# Minibinder contacts with a 4'-phosphopantetheinyl transferase

The target was a 4'-phosphopantetheinyl transferase superfamily protein from Brotocaccenecus cirricatena.

Target sequence: MASDCYFNISHSHGLVACAVSDVPVGIDVEKIRPVPPRLMGILSPQERESVRCDADFFRLWTLKEALIKCRGGVLGQIRHVHFDLSGSSIICSVPGYSFSLLPAPAGYAAALCWENIEEATESEEQNEHF

Starting binder sequence: MNWRLIVLDRGREVFSLEGREPLTLEIIDRFLAETFARIDPDRIITVVLPVPADPPGEALVEEAIELIKRYLRAHRQ

Co-folded model of the target and the binder:
Amino acid sequence: MASDCYFNISHSHGLVACAVSDVPVGIDVEKIRPVPPRLMGILSPQERESVRCDADFFRLWTLKEALIKCRGGVLGQIRHVHFDLSGSSIICSVPGYSFSLLPAPAGYAAALCWENIEEATESEEQNEHF
Amino acid sequence: MNWRLIVLDRGREVFSLEGREPLTLEIIDRFLAETFARIDPDRIITVVLPVPADPPGEALVEEAIELIKRYLRAHRQ
């Protein structure tokens, strides 16, 4: 069977990124800049507490945008999506997706999202016969 | 100008190409040819094209996307 081909592109202030995958994929890149106050409302209260600089905001922003693009661009309830970056891995409140904060040139944030095939087909109550 | 073309596999750099000459579609095409020859496209591949901020970069973005599509079609056949 021919493999599916998904791609997604993002660009910001002279940086361009394109992700290509056999699963749904989303990518977002942003130049780090002073955060417009109105955009802070997109973050959950817990996320807002974790923002200590503009870079922290854009890491969260790019993760949220990458998720939206991965899901097909639906503008659902982005405010109800929560990311926890306090540990060594990226934790997202929406199941079924994986994320990576990408290396990017100084002054940029970049995030990648892709759909998990195995997690999308199983519920947590049925994990490995527990 | 300084440019760096990067291939990432789930955020981890696999290889890259950099230079100081003007970035051209020929350079991108050769980079993509090496990418698809070295990396299984059934994996999650991220190609980062850091292009100049001013007008030439947007034209290169569109052409790079078209080249990616051509490589993907050739690989699937």

Every structure here was computed, and the effect of each swap was inferred from those predictions rather than measured.

## The binder's sheet

Round 1 tried L17V in the binder's second strand, and the predicted stability of the complex stayed about the same. Neither leucine nor valine made steady contact with the target, so the shorter side chain had no direct interaction to lose. The parent sequence kept L17.

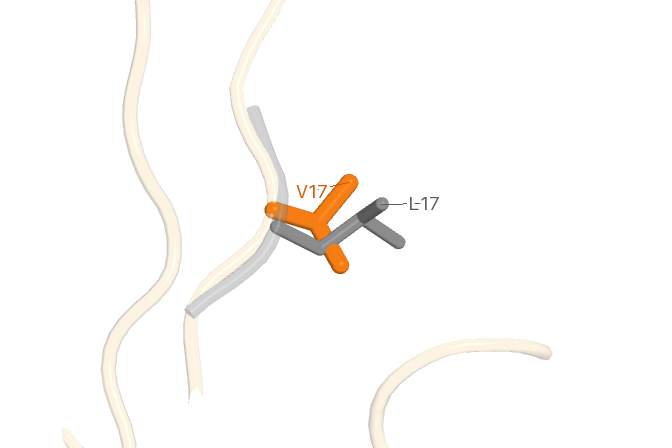
L17V, with no target residue close enough to draw; the close-ups show the old side chain in gray, the new one in orange and target residues in blue. These views use one predicted model apiece and draw its polar contacts as dashes; only those that persist from model to model count as bonds in the text.

In round 2, L49R was predicted to destabilize the complex severely. L49, in the binder's third strand, had formed a backbone hydrogen bond with target V16, and with arginine the binder could no longer be placed reliably on the target. Arginine offers the same backbone groups, so the likely trouble was a long, charged side chain in a nonpolar setting. The swap was dropped.

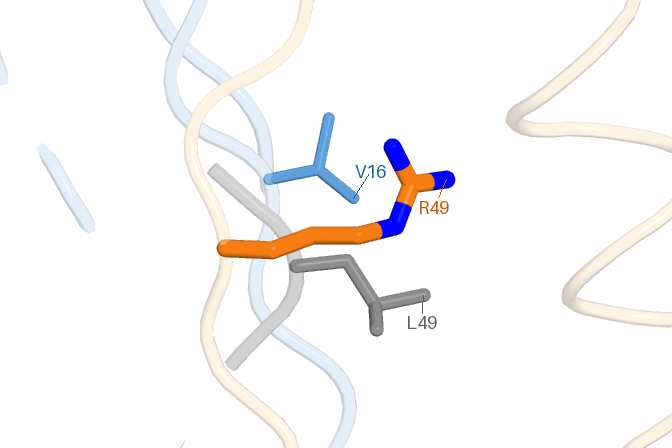
L49R beside target V16, with the variant laid onto the earlier design's pose.

The round 3 swap, L8R in the first strand, was expected to reduce affinity. Leucine had rested against L102 and P103 in a target loop. Arginine still touched P103 and added a hydrogen bond to its backbone, but lost L102. An exposed hydrogen bond competes with water, and this one may not have made up for putting a charge against a nonpolar patch. L8 stayed.

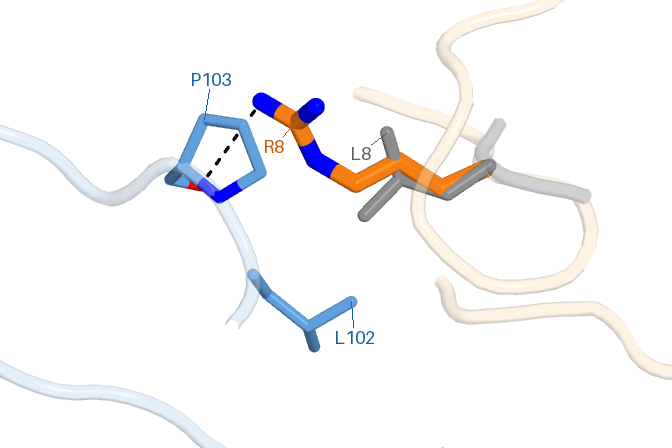
L8R next to target L102 and P103.

With V47K in round 4, expected affinity fell sharply. V47 had paired its backbone with target C18, two positions along the third strand from L49, and the lysine variant had no dependable binding pose. Alternate residues of a strand point the same way, so positions 47 and 49 plausibly shared a face where a charge was costly to bury. Valine was retained.

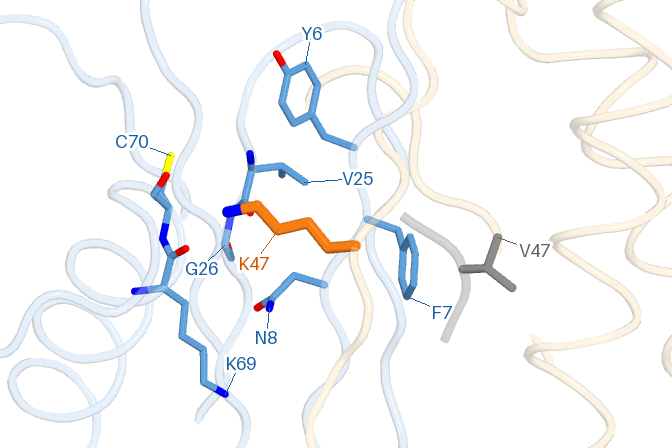
V47K laid onto the earlier design's pose, with target Y6, F7, N8, V25, G26, K69 and C70 drawn.

## Position 48 and the second strand

Round 5 introduced V48E, which was predicted to stabilize the complex. This position lay between V47 and L49, with its side chain on the opposite face of the strand. Valine had only grazed target L15, V16 and A17. Glutamate made similarly light contact with L15 and V16 and reached the target loop from L102 to P105.

Elsewhere, binder F36 gained contact with target V20, binder I44 with target L112, and binder I68 with target I9. Glutamate formed no salt bridge, so the benefit may have come from a slightly different seating of the binder as a whole. V48E entered the parent sequence.

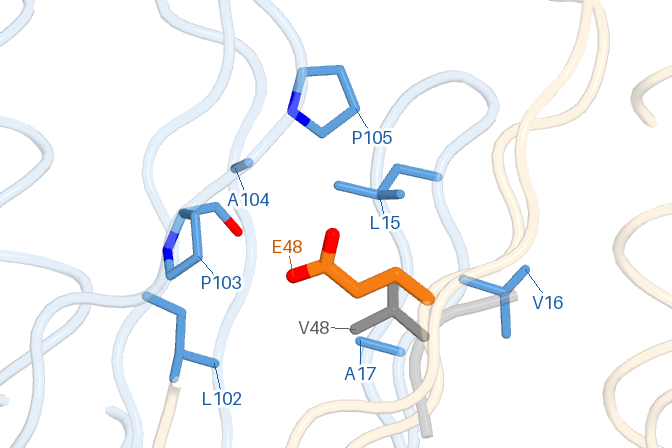
V48E among target L15, V16, A17 and the loop from L102 to P105.

S16R, in round 6, was expected to lower affinity. Neither serine nor arginine at this second-strand position touched the target steadily, yet binder I68 lost its contact with target I9, and binder R76 its contact with target F7. The effect seemed indirect, and the contacts did not reveal how it arose. The parent sequence kept serine.

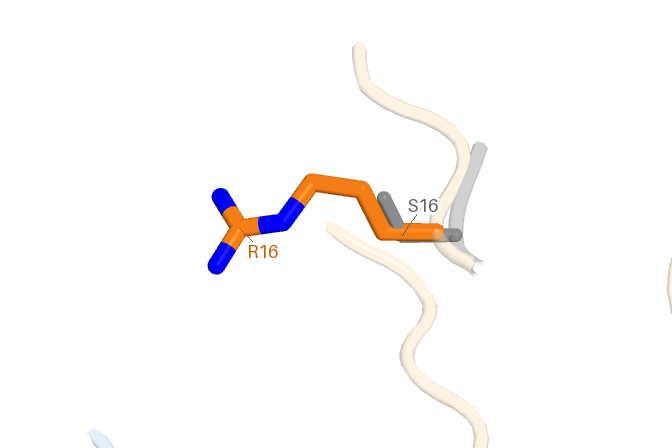
S16R, with no target residue near enough to be shown.

Round 7 reversed the charge at position 48 with E48K, and the complex was predicted to be far less stable. Glutamate's light contacts with target L15, V16 and the L102 to P105 loop gave way to an uncertain placement of the whole binder. Glutamate had ranked above valine and lysine far below, which suggested that the sign of the charge mattered, although no charged partner appeared among the contacts. E48 remained.

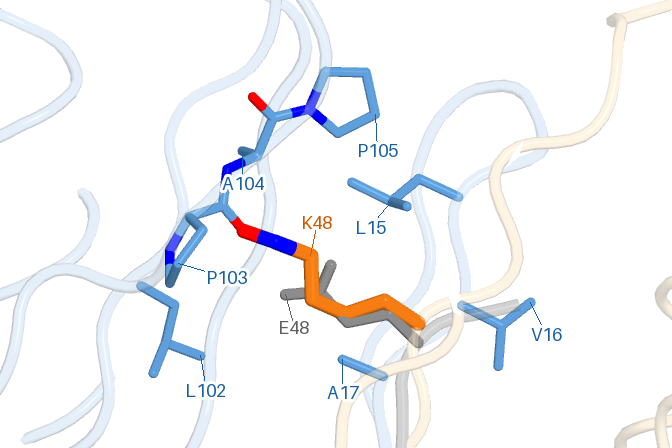
E48K with target L15, V16, A17 and L102 to P105.

## Around the third strand and the second helix

In round 8, D42N left expected affinity essentially unchanged. Binder D42 sat in the loop before the third strand, near the like charge of target D22. Asparagine removed that charge while keeping a similar shape, but both side chains only brushed D22, so any repulsion was probably weak. The swap was not carried forward.

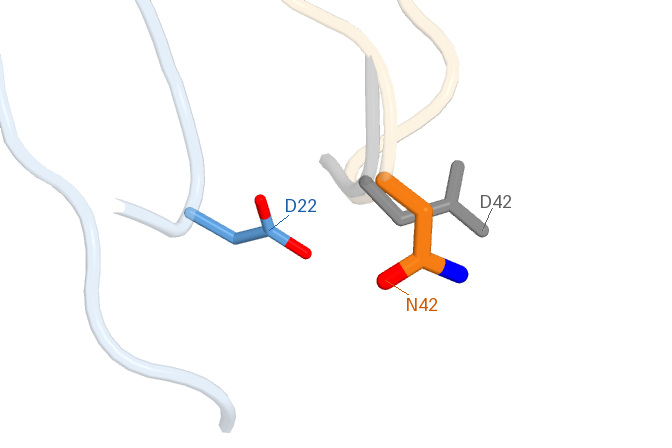
D42N near target D22.

Round 9 brought L72M to the binder's second helix, with little effect on predicted stability. Leucine had lain against target F7, C18 and V20, while methionine held F7 and V20 but not C18. Binder L8 also lost target L102, and binder R76 lost target C5. The patch apparently accepted either hydrophobic side chain, and the parent sequence kept leucine.

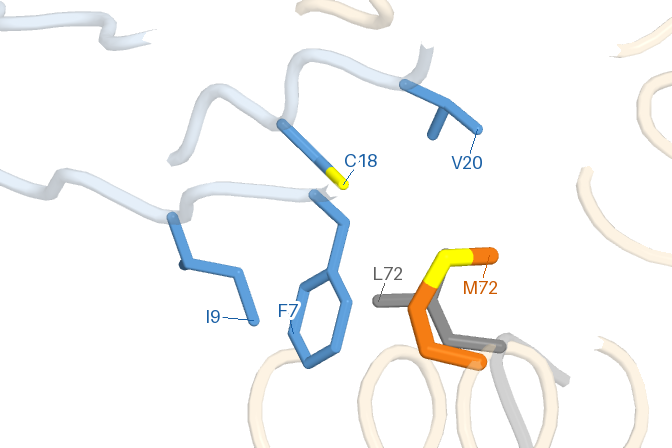
L72M with target F7, I9, C18 and V20.

V51I, the swap of round 10, was expected to enhance affinity. In the loop just after the third strand, both residues made a backbone hydrogen bond with target G14. Isoleucine lost the packing that valine had against G14, and binder F36 lost its contact with target V20. These contacts did not explain the gain, but I51 became part of the parent sequence.

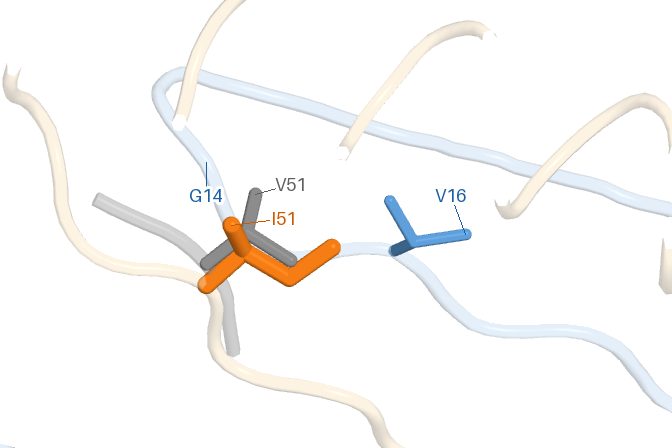
V51I beside target G14 and V16.

For P50K in round 11, the complex was predicted to be about as stable as before. Proline, at the end of the third strand, had nestled against target L15 and P105. Lysine kept those contacts and reached target Y108, presumably using its hydrocarbon stem while its charge stayed in water. The added reach brought no clear benefit, and P50 stayed.

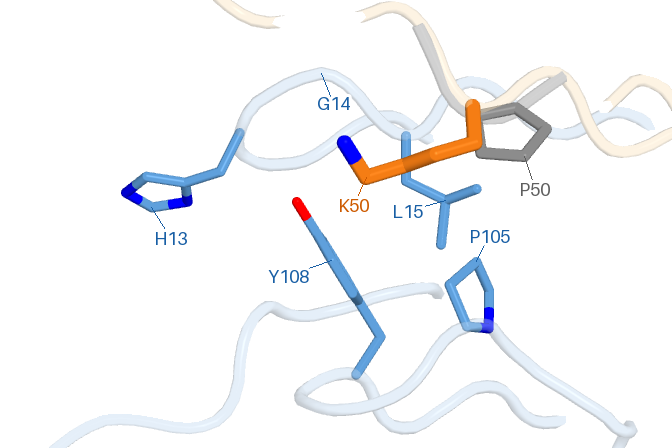
P50K with target H13, G14, L15, P105 and Y108.

Round 12 combined I45N and A53D, and together they were predicted to stabilize the complex. At the start of the third strand, I45 had paired its backbone with target V20. Asparagine preserved that pairing, added a hydrogen bond to the V20 backbone and lay against the residue. In the loop beyond the strand's other end, A53 had made no steady contact, whereas aspartate formed a salt bridge with target K31.

Binder R43 also gained a backbone hydrogen bond to target S21, while binder L8 lost target L102 and binder I44 lost its packing against S21. Both new side chains found suitable polar partners, but neither was tested alone, so the credit could not be divided. Both were carried into the parent sequence.

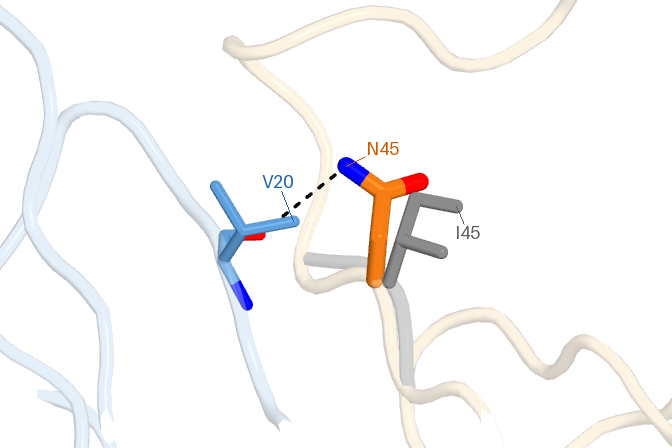
I45N against target V20.

Round 13 tested V47I, which was expected neither to enhance nor to reduce affinity appreciably. Isoleucine kept the backbone bond with target C18 but lost valine's packing against it. Meanwhile, binder L72 picked up C18 and binder V61 met target G14. Set beside the lysine result, this suggested that position 47 needed a nonpolar side chain but had some latitude in size. V47 was kept.

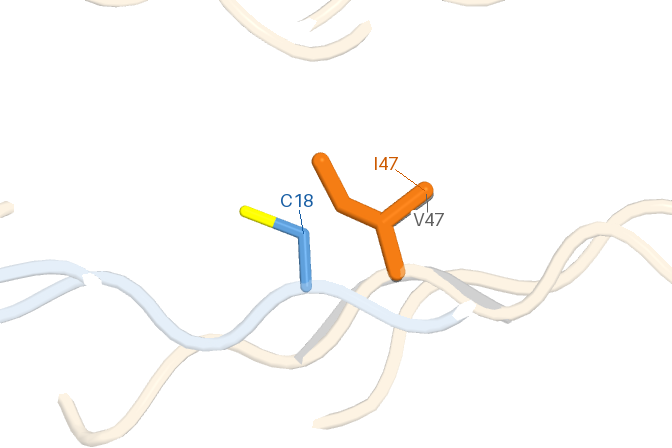
V47I beside target C18.

## Flanking loops and outer strands

The predicted stability hardly moved with I39L in round 14. Both isomers at this loop position only skimmed target V20. Binder F36, I44 and L49 gained packing against target V20, S21 and V16, respectively, and binder D42 no longer sat close to target D22. Against that, binder R43 lost its bond to S21, and binder N45 its packing against V20. The changes may have offset one another, and the parent sequence retained I39.

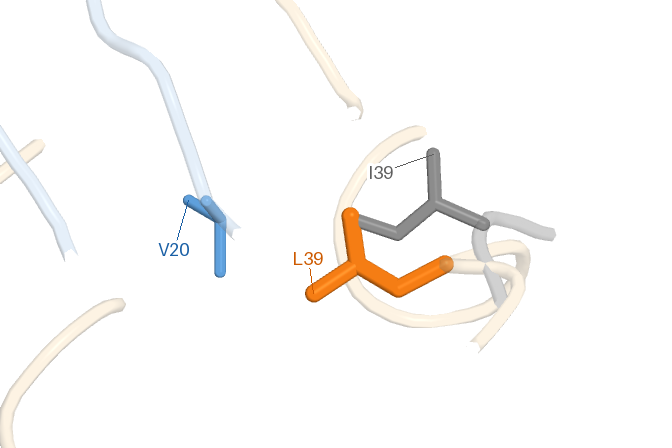
I39L near target V20.

In round 15, L17A made no real difference to expected affinity. Alanine, like leucine and valine before it, had no steady target contact. Binder F36 gained target V20 and binder R76 gained target F7, while binder L72 traded V20 for target C18, which binder V47 stopped packing against. Such reshuffling evidently could occur without changing the outcome. The swap was set aside.

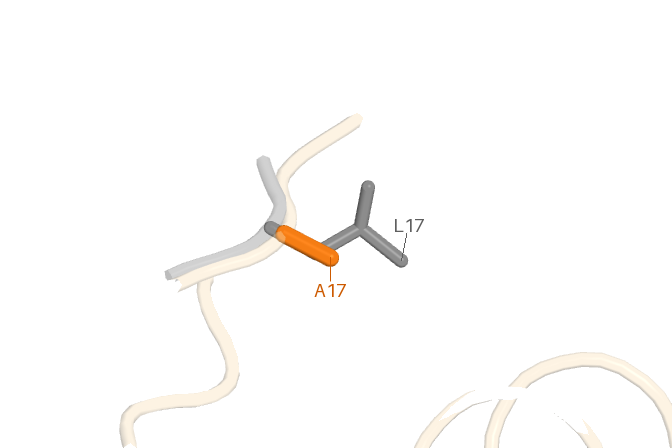
L17A, with no target residue within drawing range.

Round 16 paired L8Y with R76Y, leaving the predicted stability of the complex much as it was. Tyrosine at position 8 lay against target P103, as leucine had. Near the binder's C terminus, Y76 kept arginine's contact with target C5 and added target V20. Binder I39 gained V20 and binder V61 gained target G14, while binder V47 and L72 lost packing against C18 and V20, respectively. The rings seemed tolerated as a pair, though their separate effects were unknown, and neither was adopted.

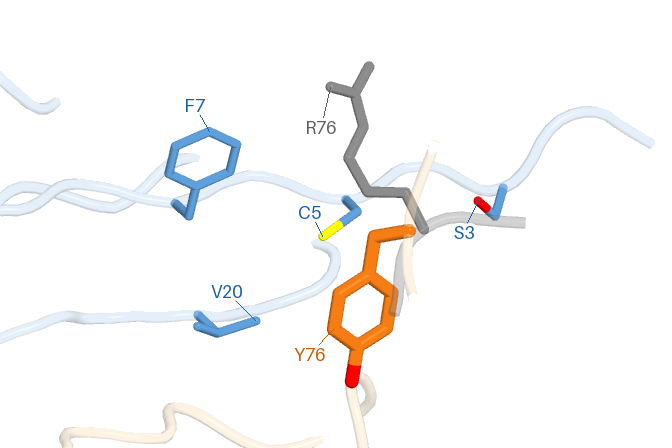
R76Y with target S3, C5, F7 and V20.

## The whole interface

The best design was the parent sequence from round 12, carrying I45N, V48E, V51I and A53D. Its interface was modelled with confidence, and it was predicted to form a far more stable complex than the starting binder.

Final binder sequence: MNWRLIVLDRGREVFSLEGREPLTLEIIDRFLAETFARIDPDRINTVELPIPDDPPGEALVEEAIELIKRYLRAHRQ

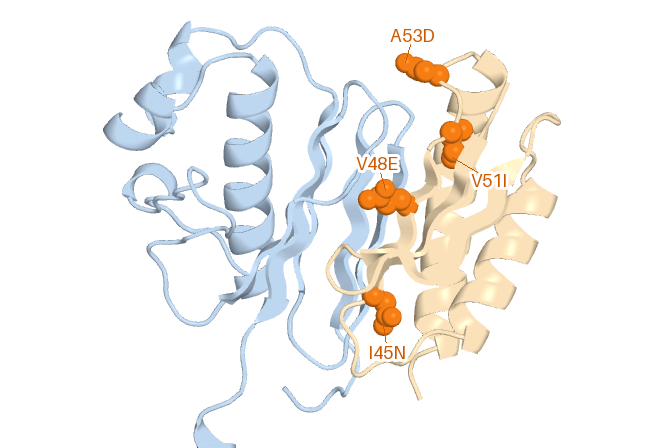
The final complex, with the target in pale blue, the binder in pale orange and the side chains that differ from the start as orange spheres.

The predictions favored a binder that laid a strand along the edge of the target's sheet, with binder positions 45, 47, 49 and 51 pairing their backbones with target V20, C18, V16 and G14. Nonpolar side chains suited that stretch from the middle onward: valine or isoleucine at 47, leucine at 49 and isoleucine at 51. Position 48 did best as glutamate. Asparagine at 45 and aspartate at 53, facing the target's V20 backbone and K31, were favored as a pair.

Beside the strand, binder V61, I65, I68 and L72 covered a mostly hydrophobic surface that included target F7, I9, V16, C18 and V20, although only position 72 was varied. Binder I44 and R10 lay against target W114, and an uncharged side chain at binder position 8 suited target P103.

The predictions argued most strongly against lysine at binder positions 47 and 48 and arginine at 49, and also against arginine at 8 and 16. Positive charge was not disfavored everywhere, since lysine was tolerated at 50. The swaps tried at positions 17, 39, 42 and 72 offered no clear predicted gain.